# Mutating a minibinder against a DUF695 protein

The starting design was a 67-residue minibinder that laid its first strand alongside a strand of its target, a DUF695 domain-containing protein from Gammaproteobacteria. Every structure here, and every gain, loss or tie in binding, was computed rather than measured.

Target: MELKEDKWSVASGEKGGARIIYRYRSSIAENVVKNDYSTMIVISWDFDGSNSNGLPYGEINDRQQLLEGQLDWLDDPEYSYLTQVVTGNGRKEWLWYVKDCGVWMEKLNESLSKQPVFPIAIDFYDEPEWETYSRFVAWAPKI

Starting binder: MSEIILVGEIKRSPDNPDMFDIETKLPDLPDEEILEAFKDILRVEFGEEKAILRIKYNGKTKIAEIE

A model of the two together, with the target as the first chain:
Amino acid sequence: MELKEDKWSVASGEKGGARIIYRYRSSIAENVVKNDYSTMIVISWDFDGSNSNGLPYGEINDRQQLLEGQLDWLDDPEYSYLTQVVTGNGRKEWLWYVKDCGVWMEKLNESLSKQPVFPIAIDFYDEPEWETYSRFVAWAPKI
Amino acid sequence: MSEIILVGEIKRSPDNPDMFDIETKLPDLPDEEILEAFKDILRVEFGEEKAILRIKYNGKTKIAEIE
């Protein structure tokens, strides 16, 4: 039984004079064992943001929303947690902590199999204590 | 490292599907800058171009519309 619901927050900031938008889990259920989701997967999408203050616009934003929507079902304790989405300076990143990298990549490929190819890169990091997420949450102002 | 200028929690209002409830704590910005930041957030993160915003900060509530 969950003891506390996950909560999502947004933040807006600047980096090098350009707008950065953060969407992130600001609280996580107390029973989550982070070491069970020890691989951080970063999906990244670079785009031309030169005419939109570094933010996605029009069709680019629509396609990024489509990609995220295809993967929403993977945000489930059986597979993974999406913890942060960082957007700005011509780049969008989705940060996931996953239980089993091989299973997760198989499910990602299945989820995207009927879609046009998205211009994304996928990178993997070993983070059994969720270091990137913990550092971000400690840095972000609390409401 | 970036400088955070605004933080908030956003959810669709349970009472009105066209409205988003927003709670924020960084009110030192001009009202117009706060509105523009949430407008960008709604478009980028929620895909919403039109919405009614019910913004709560410092015990005050403000209604704004995005077209």
């Amino acid at each position: 039984m969950e003891l506390k619901e996950d909560k999502w927050s947004v933040a807006s900031g600047e980096k090098g004079g350009a707008r950065i938008i953060y969407r992130y889990r600001s609280s996580i259920a107390e029973n989550v064992v982070k070491n069970d989701y020890s691989t951080m997967i970063v999906i990244s999408w670079d785009f031309d943001g030169s005419n939109s203050n570094g933010l996605p616009y029009g069709e680019i934003n629509d396609r990024q929303q489509l990609l995220e929507g295809q993967l929403d079902w993977l945000d489930d304790p059986e597979y993974s947690y999406l913890t942060q989405v960082v957007t700005g300076n011509g780049r969008k990143e989705w940060l996931w902590y996953v239980k089993d990298c091989g299973v997760w990549m198989e499910k990602l490929n299945e989820s995207l199999s009927k879609q046009p190819v998205f211009p994304i890169a996928i990178d993997f990091y070993d983070e059994p204590e969720w270091e990137t997420y913990s550092r971000f949450v400690a840095w972000a102002p609390k409401i | 490292m970036s400088e955070i200028i605004l933080v908030g929690e956003i959810k669709r209002s349970p009472d009105n599907p066209d409205m988003f409830d927003i709670e924020t704590k960084l009110p030192d910005l001009p009202d117009e800058e706060i509105l523009e930041a949430f407008k960008d957030i709604l478009r980028v993160e929620f895909g919403e171009e039109k919405a009614i915003l019910r913004i709560k900060y410092n015990g005050k509530t403000k209604i704004a519309e995005i077209e």

The binder's strand made backbone hydrogen bonds with target Val10, Ser12 and Glu14, while its Ile4 nestled among target Ala11, Tyr22, Trp139 and Pro141. The binder's first helix supplied a second patch. Its Ile41 and Val44 covered target Ile21, flanked by salt bridges from its Asp40 and Glu45 to target Arg19 and Arg23.

Each step mutated the best design so far, called the parent.

## Step 1: D40E

Binder Asp40 paired with target Arg19 and touched Leu55. On a quick computational pass, D40E seemed to help binding, and it was kept. Glutamate preserved both contacts and also reached target Ile21. Its extra methylene probably added nonpolar contact without giving up the charge pair.

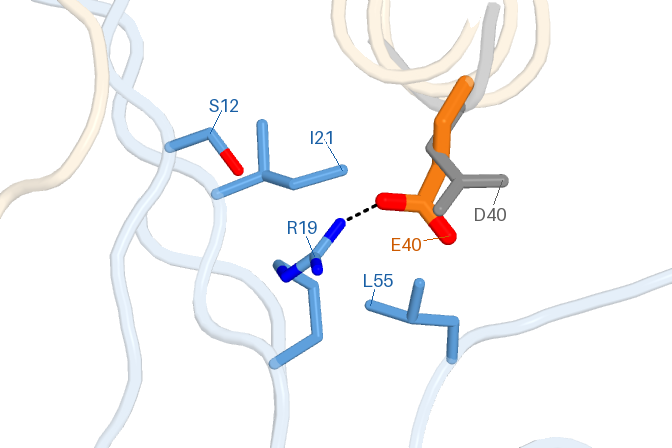
D40E, with the old side chain gray, the new one orange, and target Ser12, Arg19, Ile21 and Leu55 blue. In every panel, a dashed line is a polar contact in that particular model; the text counts only contacts that most of the models share.

## Step 2: L6Q, F38L, I41W and F46M

Binder Leu6 shared a backbone hydrogen bond with target Ser12, and Ile41 lay against target Val10 and Ile21. Both phenylalanines only grazed the target. After these mutations, the binder was predicted to hold on far more loosely than the parent.

Gln6 now met target Tyr24 and Ile143, and the backbone pairing changed, losing bonds to target Ser12 and Glu14. The strand appeared to have slipped, though no single mutation could be blamed.

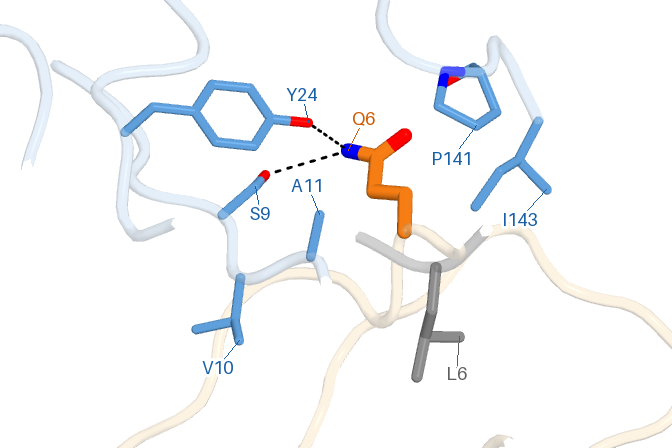
L6Q, with the old binder laid onto the new pose, near target Val10, Tyr24 and Ile143.

## Step 3: E23Q

Glu23, on the binder's second strand, brushed target Ile143. Adding E23Q was expected to make binding no different, so the parent stayed. Glutamine was equally peripheral, suggesting that the charge mattered little here.

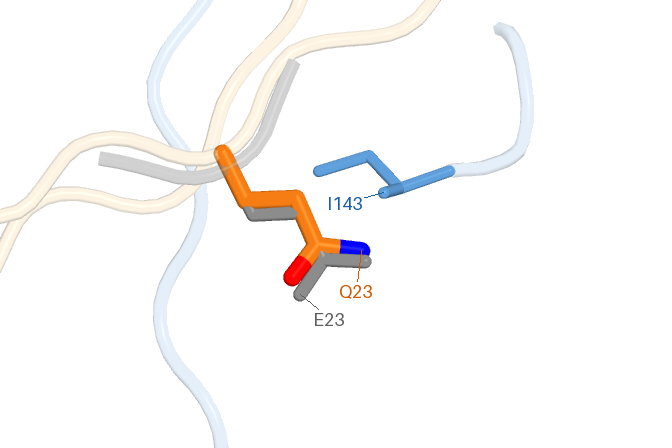
E23Q beside target Ile143.

## Step 4: S2A, R43Y and F46Y

Binder Ser2 touched target Trp139, Arg43 hydrogen-bonded to target Pro56 and Asn61, and Phe46 skimmed target Gln65. In the prediction, the trio seemed to help binding, making this the new parent.

Tyr43 rested against target Tyr57 and Asn61 and hydrogen-bonded to the Gly58 backbone. Ala2 met target Tyr22, while Tyr46 made only glancing contacts. A ring with a polar tip plausibly suited this target loop, but its contribution was not isolated.

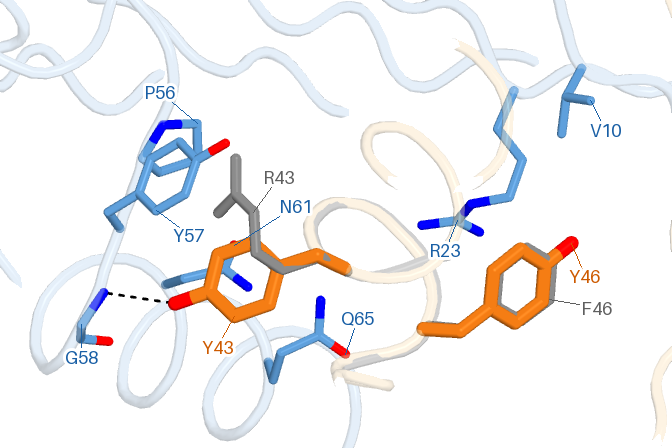
R43Y and F46Y with target Arg23, Tyr57, Gly58, Asn61 and Gln65.

## Step 5: L6Y

Binder Leu6 touched target Ser12 and paired with its backbone. With L6Y, the modelled grip was much looser than the parent's. Tyr6 kept the backbone bond but lost the packing, and binder Ala2 picked up new neighbours. The ring may have fitted poorly along the strand, although these contacts hardly explained so large a drop.

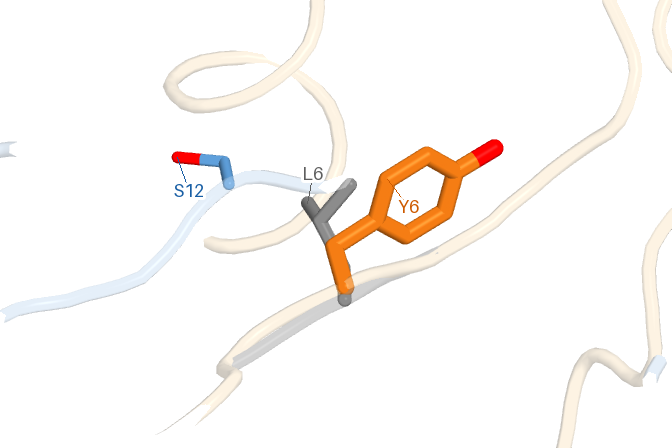
L6Y next to target Ser12.

## Step 6: V7A, I10K and E45D

Binder Val7 touched target Ala11 and Ile143, and Ile10 touched target Val10. Binder Glu45 lay across target Ile21, paired with Arg23 and hydrogen-bonded to Thr87. The three mutations were predicted to make binding far weaker.

Ala7 traded target Ile143 for Pro141, Lys10 found no lasting partner, and Asp45 retained only target Arg23. Losing a hydrophobic strand contact and shortening the acid were both plausible costs.

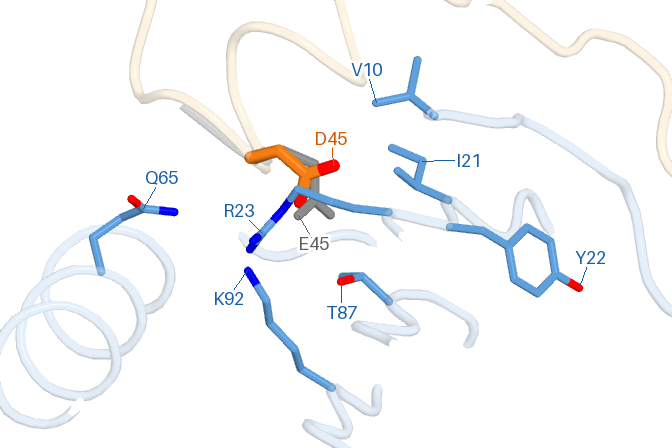
E45D among target Ile21, Arg23 and Thr87.

## Step 7: A2W, L6N, E9I and E45D

Binder Ala2 touched target Tyr22, Leu6 met target Ser12, and Glu9 reached target Lys7 and Ile143. Glu45 engaged target Ile21, Arg23 and Thr87. Computationally, this set seemed to hurt binding.

Trp2 spread over several target residues, including Lys15 and Ile20, and Asn6 added a hydrogen bond to target Ser12. However, the salt bridges from binder positions 9 and 45 vanished, as did the bond to target Thr87, perhaps outweighing the added surface.

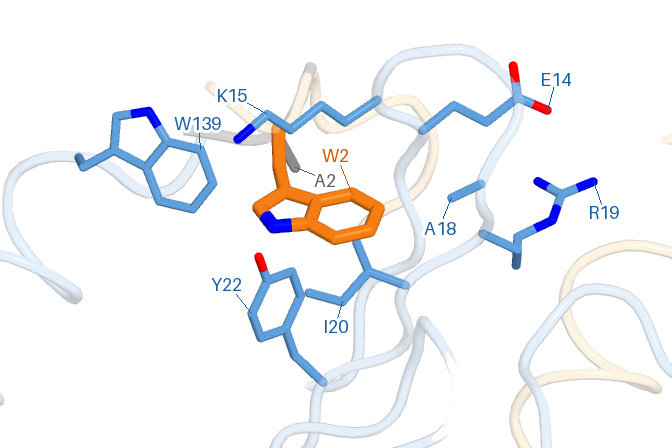
A2W with target Glu14, Lys15, Ile20, Tyr22 and Trp139.

## Step 8: E3K, V7A, A37L and F38Y

Binder Glu3 paired with the backbone of target Glu14, and Val7 touched target Ala11 and Ile143. Ala37 had no regular partner, and Phe38 grazed target Val10. After these mutations, the binder was predicted to hold on more tightly, and all four were carried forward.

Ala7 sat against target Ala11 and Pro141, and binder Ile10 gained a backbone bond to target Trp8, extending the strand pairing. Leu37 and Tyr38 were marginal. The smaller alanine may have let the strand settle, and Lys3 may have eased repulsion with target Glu14, but neither was tested alone.

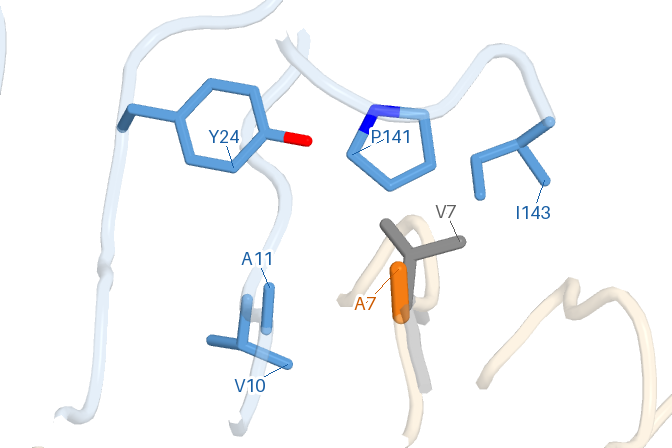
V7A near target Ala11, Pro141 and Ile143.

## Step 9: E45M

Binder Glu45 still linked target Ile21, Arg23 and Thr87. E45M alone was expected to make binding much weaker. Methionine touched target Val10 and Arg23 but made neither the salt bridge nor the hydrogen bond, and the strand's bond to target Trp8 went too. This site apparently needed a carboxylate as well as reach.

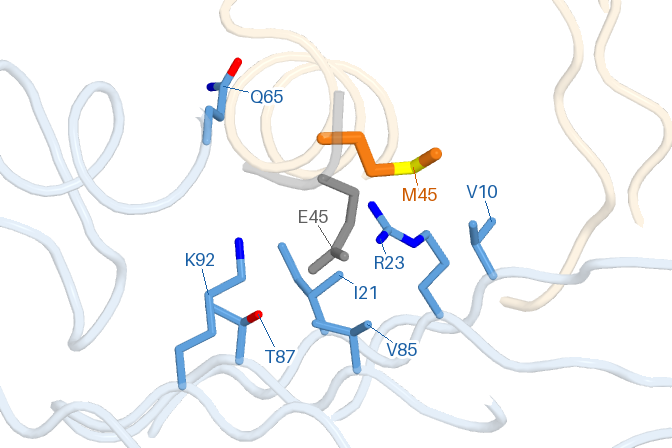
E45M with target Val10, Ile21, Arg23 and Thr87.

## Step 10: K3D, E45I and E49D

Binder Lys3 paired with the target Glu14 backbone, Glu45 held target Arg23 and Thr87, and Glu49 had no stable contact. On computed evidence, the combination seemed to hurt binding.

Ile45 contacted target Val10, Ile21 and Arg23, while the other two positions behaved as before. Nonpolar packing probably could not replace glutamate's polar bonds, and Asp3 may have repelled target Glu14.

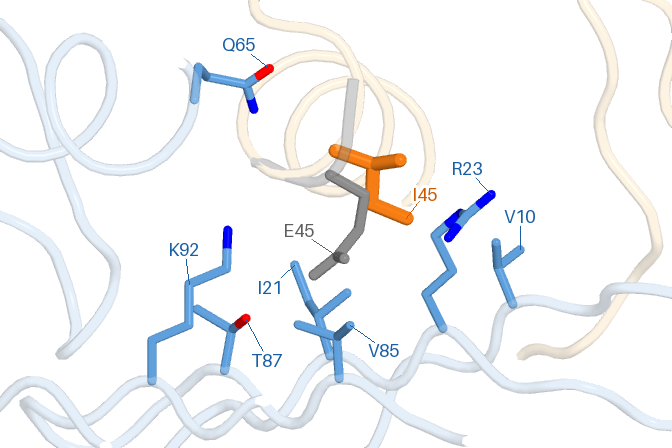
E45I amid target Val10, Ile21, Arg23 and Gln65.

## Step 11: I5L, K25R and L26D

Binder Ile5 bonded to the target Ser12 backbone and covered Gly13 and Glu14. Lys25 skimmed the target's tail, and Leu26 had no consistent partner. The mutant was predicted to hold on about as tightly as the parent, which stayed. Leu5 reproduced isoleucine's contacts, and Arg25 hydrogen-bonded to the target Lys142 backbone, perhaps too exposed a spot to matter.

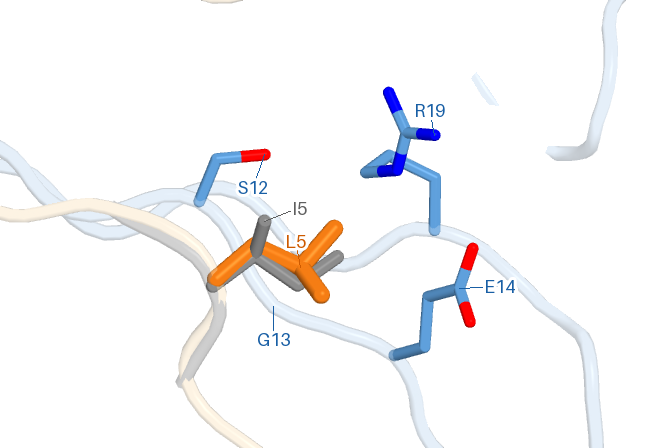
I5L alongside target Ser12, Gly13 and Glu14.

## Step 12: I10V, E23D and Y43K

Binder Ile10 met target Trp8, Ser9 and Val10, Glu23 brushed target Ile143, and Tyr43 engaged target Tyr57, Gly58 and Asn61. These mutations were expected to weaken binding sharply.

Lys43 kept only a backbone bond to target Asn61, binder Val10 no longer reached target Ser9, and Asp23 remained peripheral. Removing the ring was a likely cost, possibly compounded by the smaller strand residue.

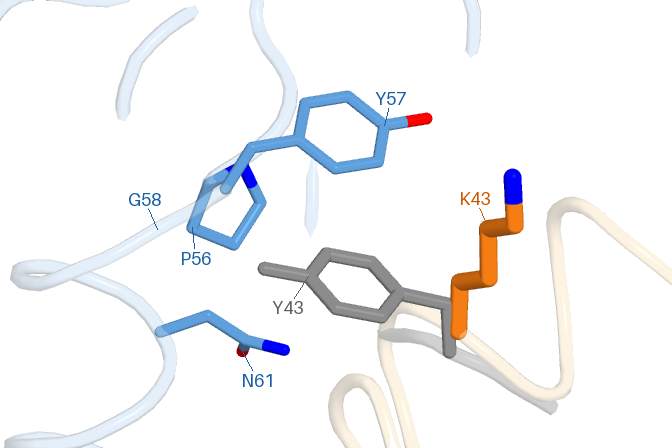
Y43K with target Pro56, Tyr57, Gly58 and Asn61.

## Step 13: L6F

In this parent, binder Leu6 only paired with the backbone of target Ser12. In the model, L6F seemed to hurt binding. Phe6 gained target Val10, but other binder residues lost contact with target Tyr22, Ser9 and Ile21. Together with L6Y, this suggested that a ring here disturbed the wider fit.

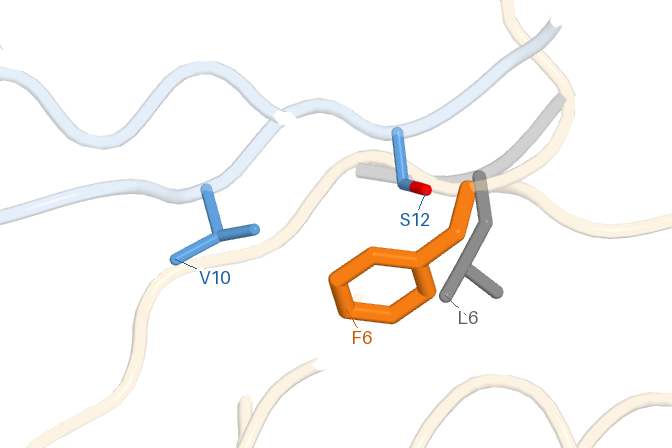
L6F beside target Val10 and Ser12.

## Step 14: K3H, E23L and K25A

Binder Lys3 paired with target Glu14 through the backbone, while Glu23 and Lys25 hovered at the target's tail. Afterwards, the predicted grip roughly matched the parent's, and the mutations were dropped. His3 kept the bond, and Leu23 and Ala25 both leaned on target Ile143. Extra contact with that terminal residue apparently bought little.

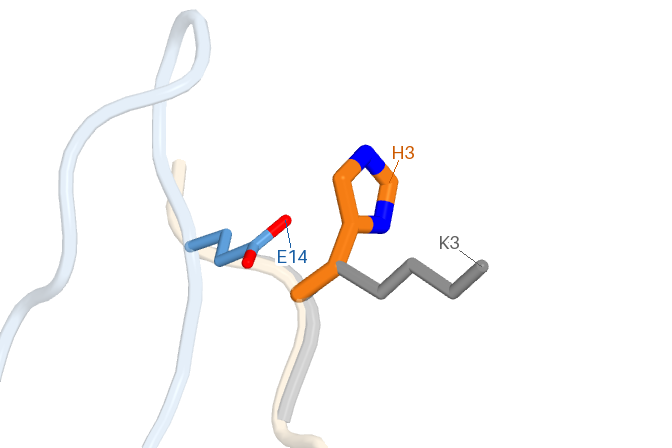
K3H next to target Glu14.

## Step 15: M1F, A7L, E9L and I10M

Binder Met1 touched target Trp139, Ala7 fitted against target Ala11 and Pro141, Glu9 paired with target Lys7, and Ile10 lay along target Ser9 and Val10. Adding the four mutations was predicted to make binding far weaker.

Phe1 gained neighbours, but Leu7 shifted to target Val10, Leu9 forfeited the salt bridge, and Met10 lost target Ser9. Binder Ile5 also lost its packing, so the bulkier strand probably sat less well.

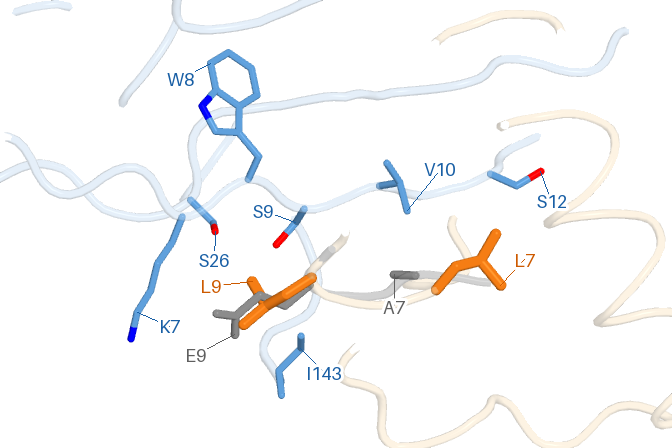
E9L and A7L with target Lys7, Ser9, Val10 and Ile143.

## Step 16: I5N, E40S and E45Q

Binder Ile5 covered target Gly13 and Glu14, while Glu40 and Glu45 paired with target Arg19 and Arg23. By the computed estimate, this set seemed to hurt binding badly.

Asn5 kept only its backbone bond. Ser40 and Gln45 still met their arginines, but without salt bridges, and neither touched target Ile21. Neutralising both acids likely contributed to the loss.

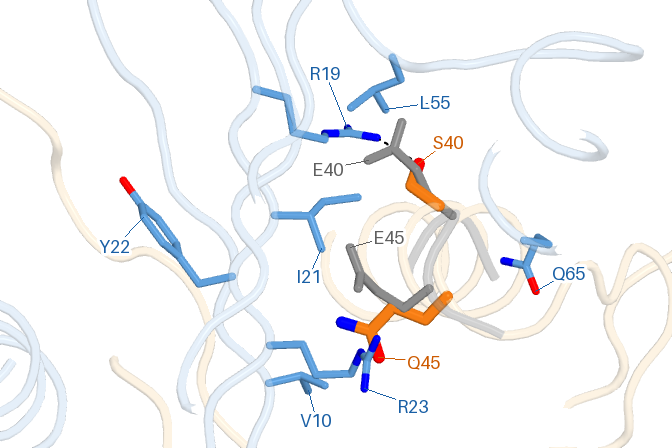
E45Q and E40S near target Arg19, Ile21, Arg23 and Leu55.

## Step 17: L26D

Leu26, in a binder loop, made no persistent contact with the target. After L26D, the binder was predicted to hold on about as tightly, leaving the parent in place. Asp26 found no partner either, consistent with a position outside the interface.

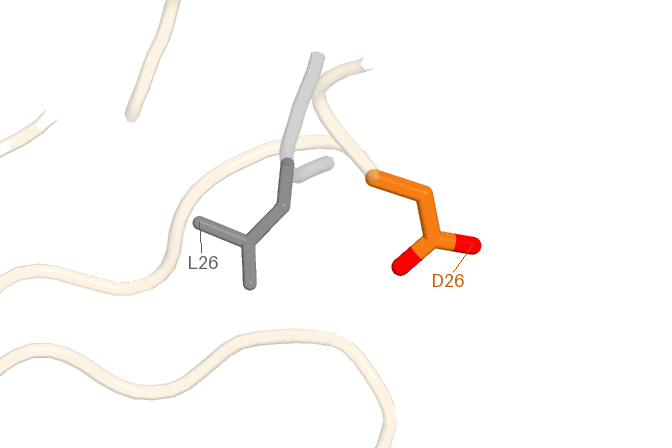
L26D, with no target residue close enough to draw.

## Step 18: A2E, I5A, K25Q and Y43F

Binder Ala2 touched target Glu14 and Tyr22, and Ile5 covered target Gly13 and Glu14. Lys25 grazed the target's tail, and Tyr43 hydrogen-bonded to target Gly58. Together, the mutations were expected to make binding much weaker.

Glu2 paired with target Lys15 and Gln25 bonded to target Lys142. However, Ala5 lost its packing, and Phe43 kept the ring contacts without the Gly58 bond. Either loss could have mattered.

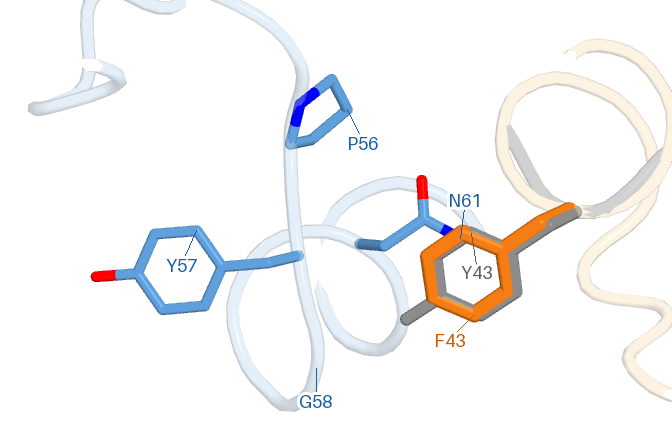
Y43F with target Pro56, Tyr57, Gly58 and Asn61.

## Step 19: A2V

Binder Ala2 rested against target Glu14 and Tyr22. In the prediction, A2V seemed binding-neutral, and it was not kept. Val2 reached target Gly13, Lys15, Tyr22 and Trp139, but binder Met1 let go of Trp139, possibly an even trade.

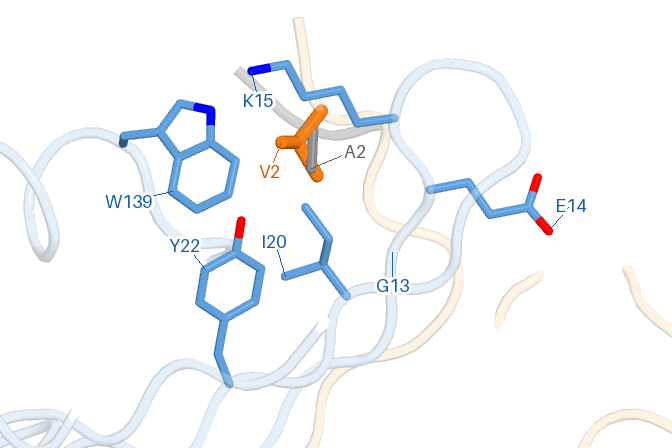
A2V among target Gly13, Lys15, Tyr22 and Trp139.

## The final design

The best design came from step 8 and was predicted to bind far better than the start, with a confidently modelled interface. It carried S2A, E3K, V7A, A37L, F38Y, D40E, R43Y and F46Y.

Final binder: MAKIILAGEIKRSPDNPDMFDIETKLPDLPDEEILELYKEILYVEYGEEKAILRIKYNGKTKIAEIE

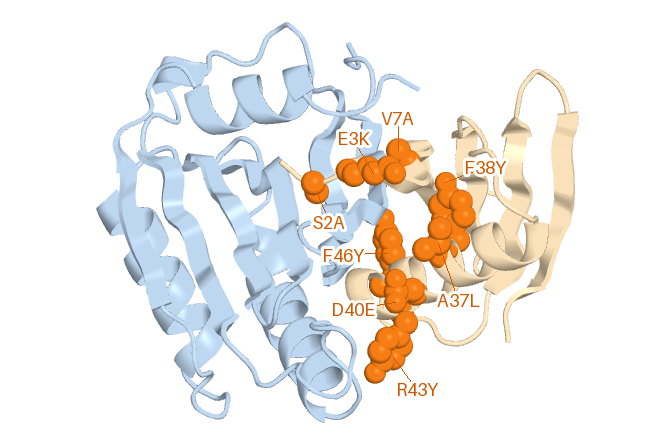
The final complex, with the target pale blue, the binder pale orange, and side chains that differ from the start as orange spheres.

## What this target wants

The predictions favored a binder strand paired with the target from Trp8 to Glu14. In the best design, binder Ile4 filled a hydrophobic patch, Ala7 was small, Glu9 met target Lys7, and Ile10 covered target Ser9 and Val10. Isoleucine or leucine suited position 5. These preferences were tentative, since Ile4 was never varied and the others changed only in groups. The case against aromatic rings in place of binder Leu6 rested on single mutations.

On the binder's helix, the predictions favored glutamates at 40 and 45, long enough to touch target Ile21 while pairing with Arg19 and Arg23. They flanked hydrophobic Ile41 and Val44, and tyrosine at 43 offered the target loop both a ring and a hydroxyl. Every design that replaced Glu45 or Tyr43 was predicted to bind more weakly, so those are replacements to avoid. Binder positions 23, 25 and 26 looked tolerant, and extra contact with the target's tail brought no evident computed gain.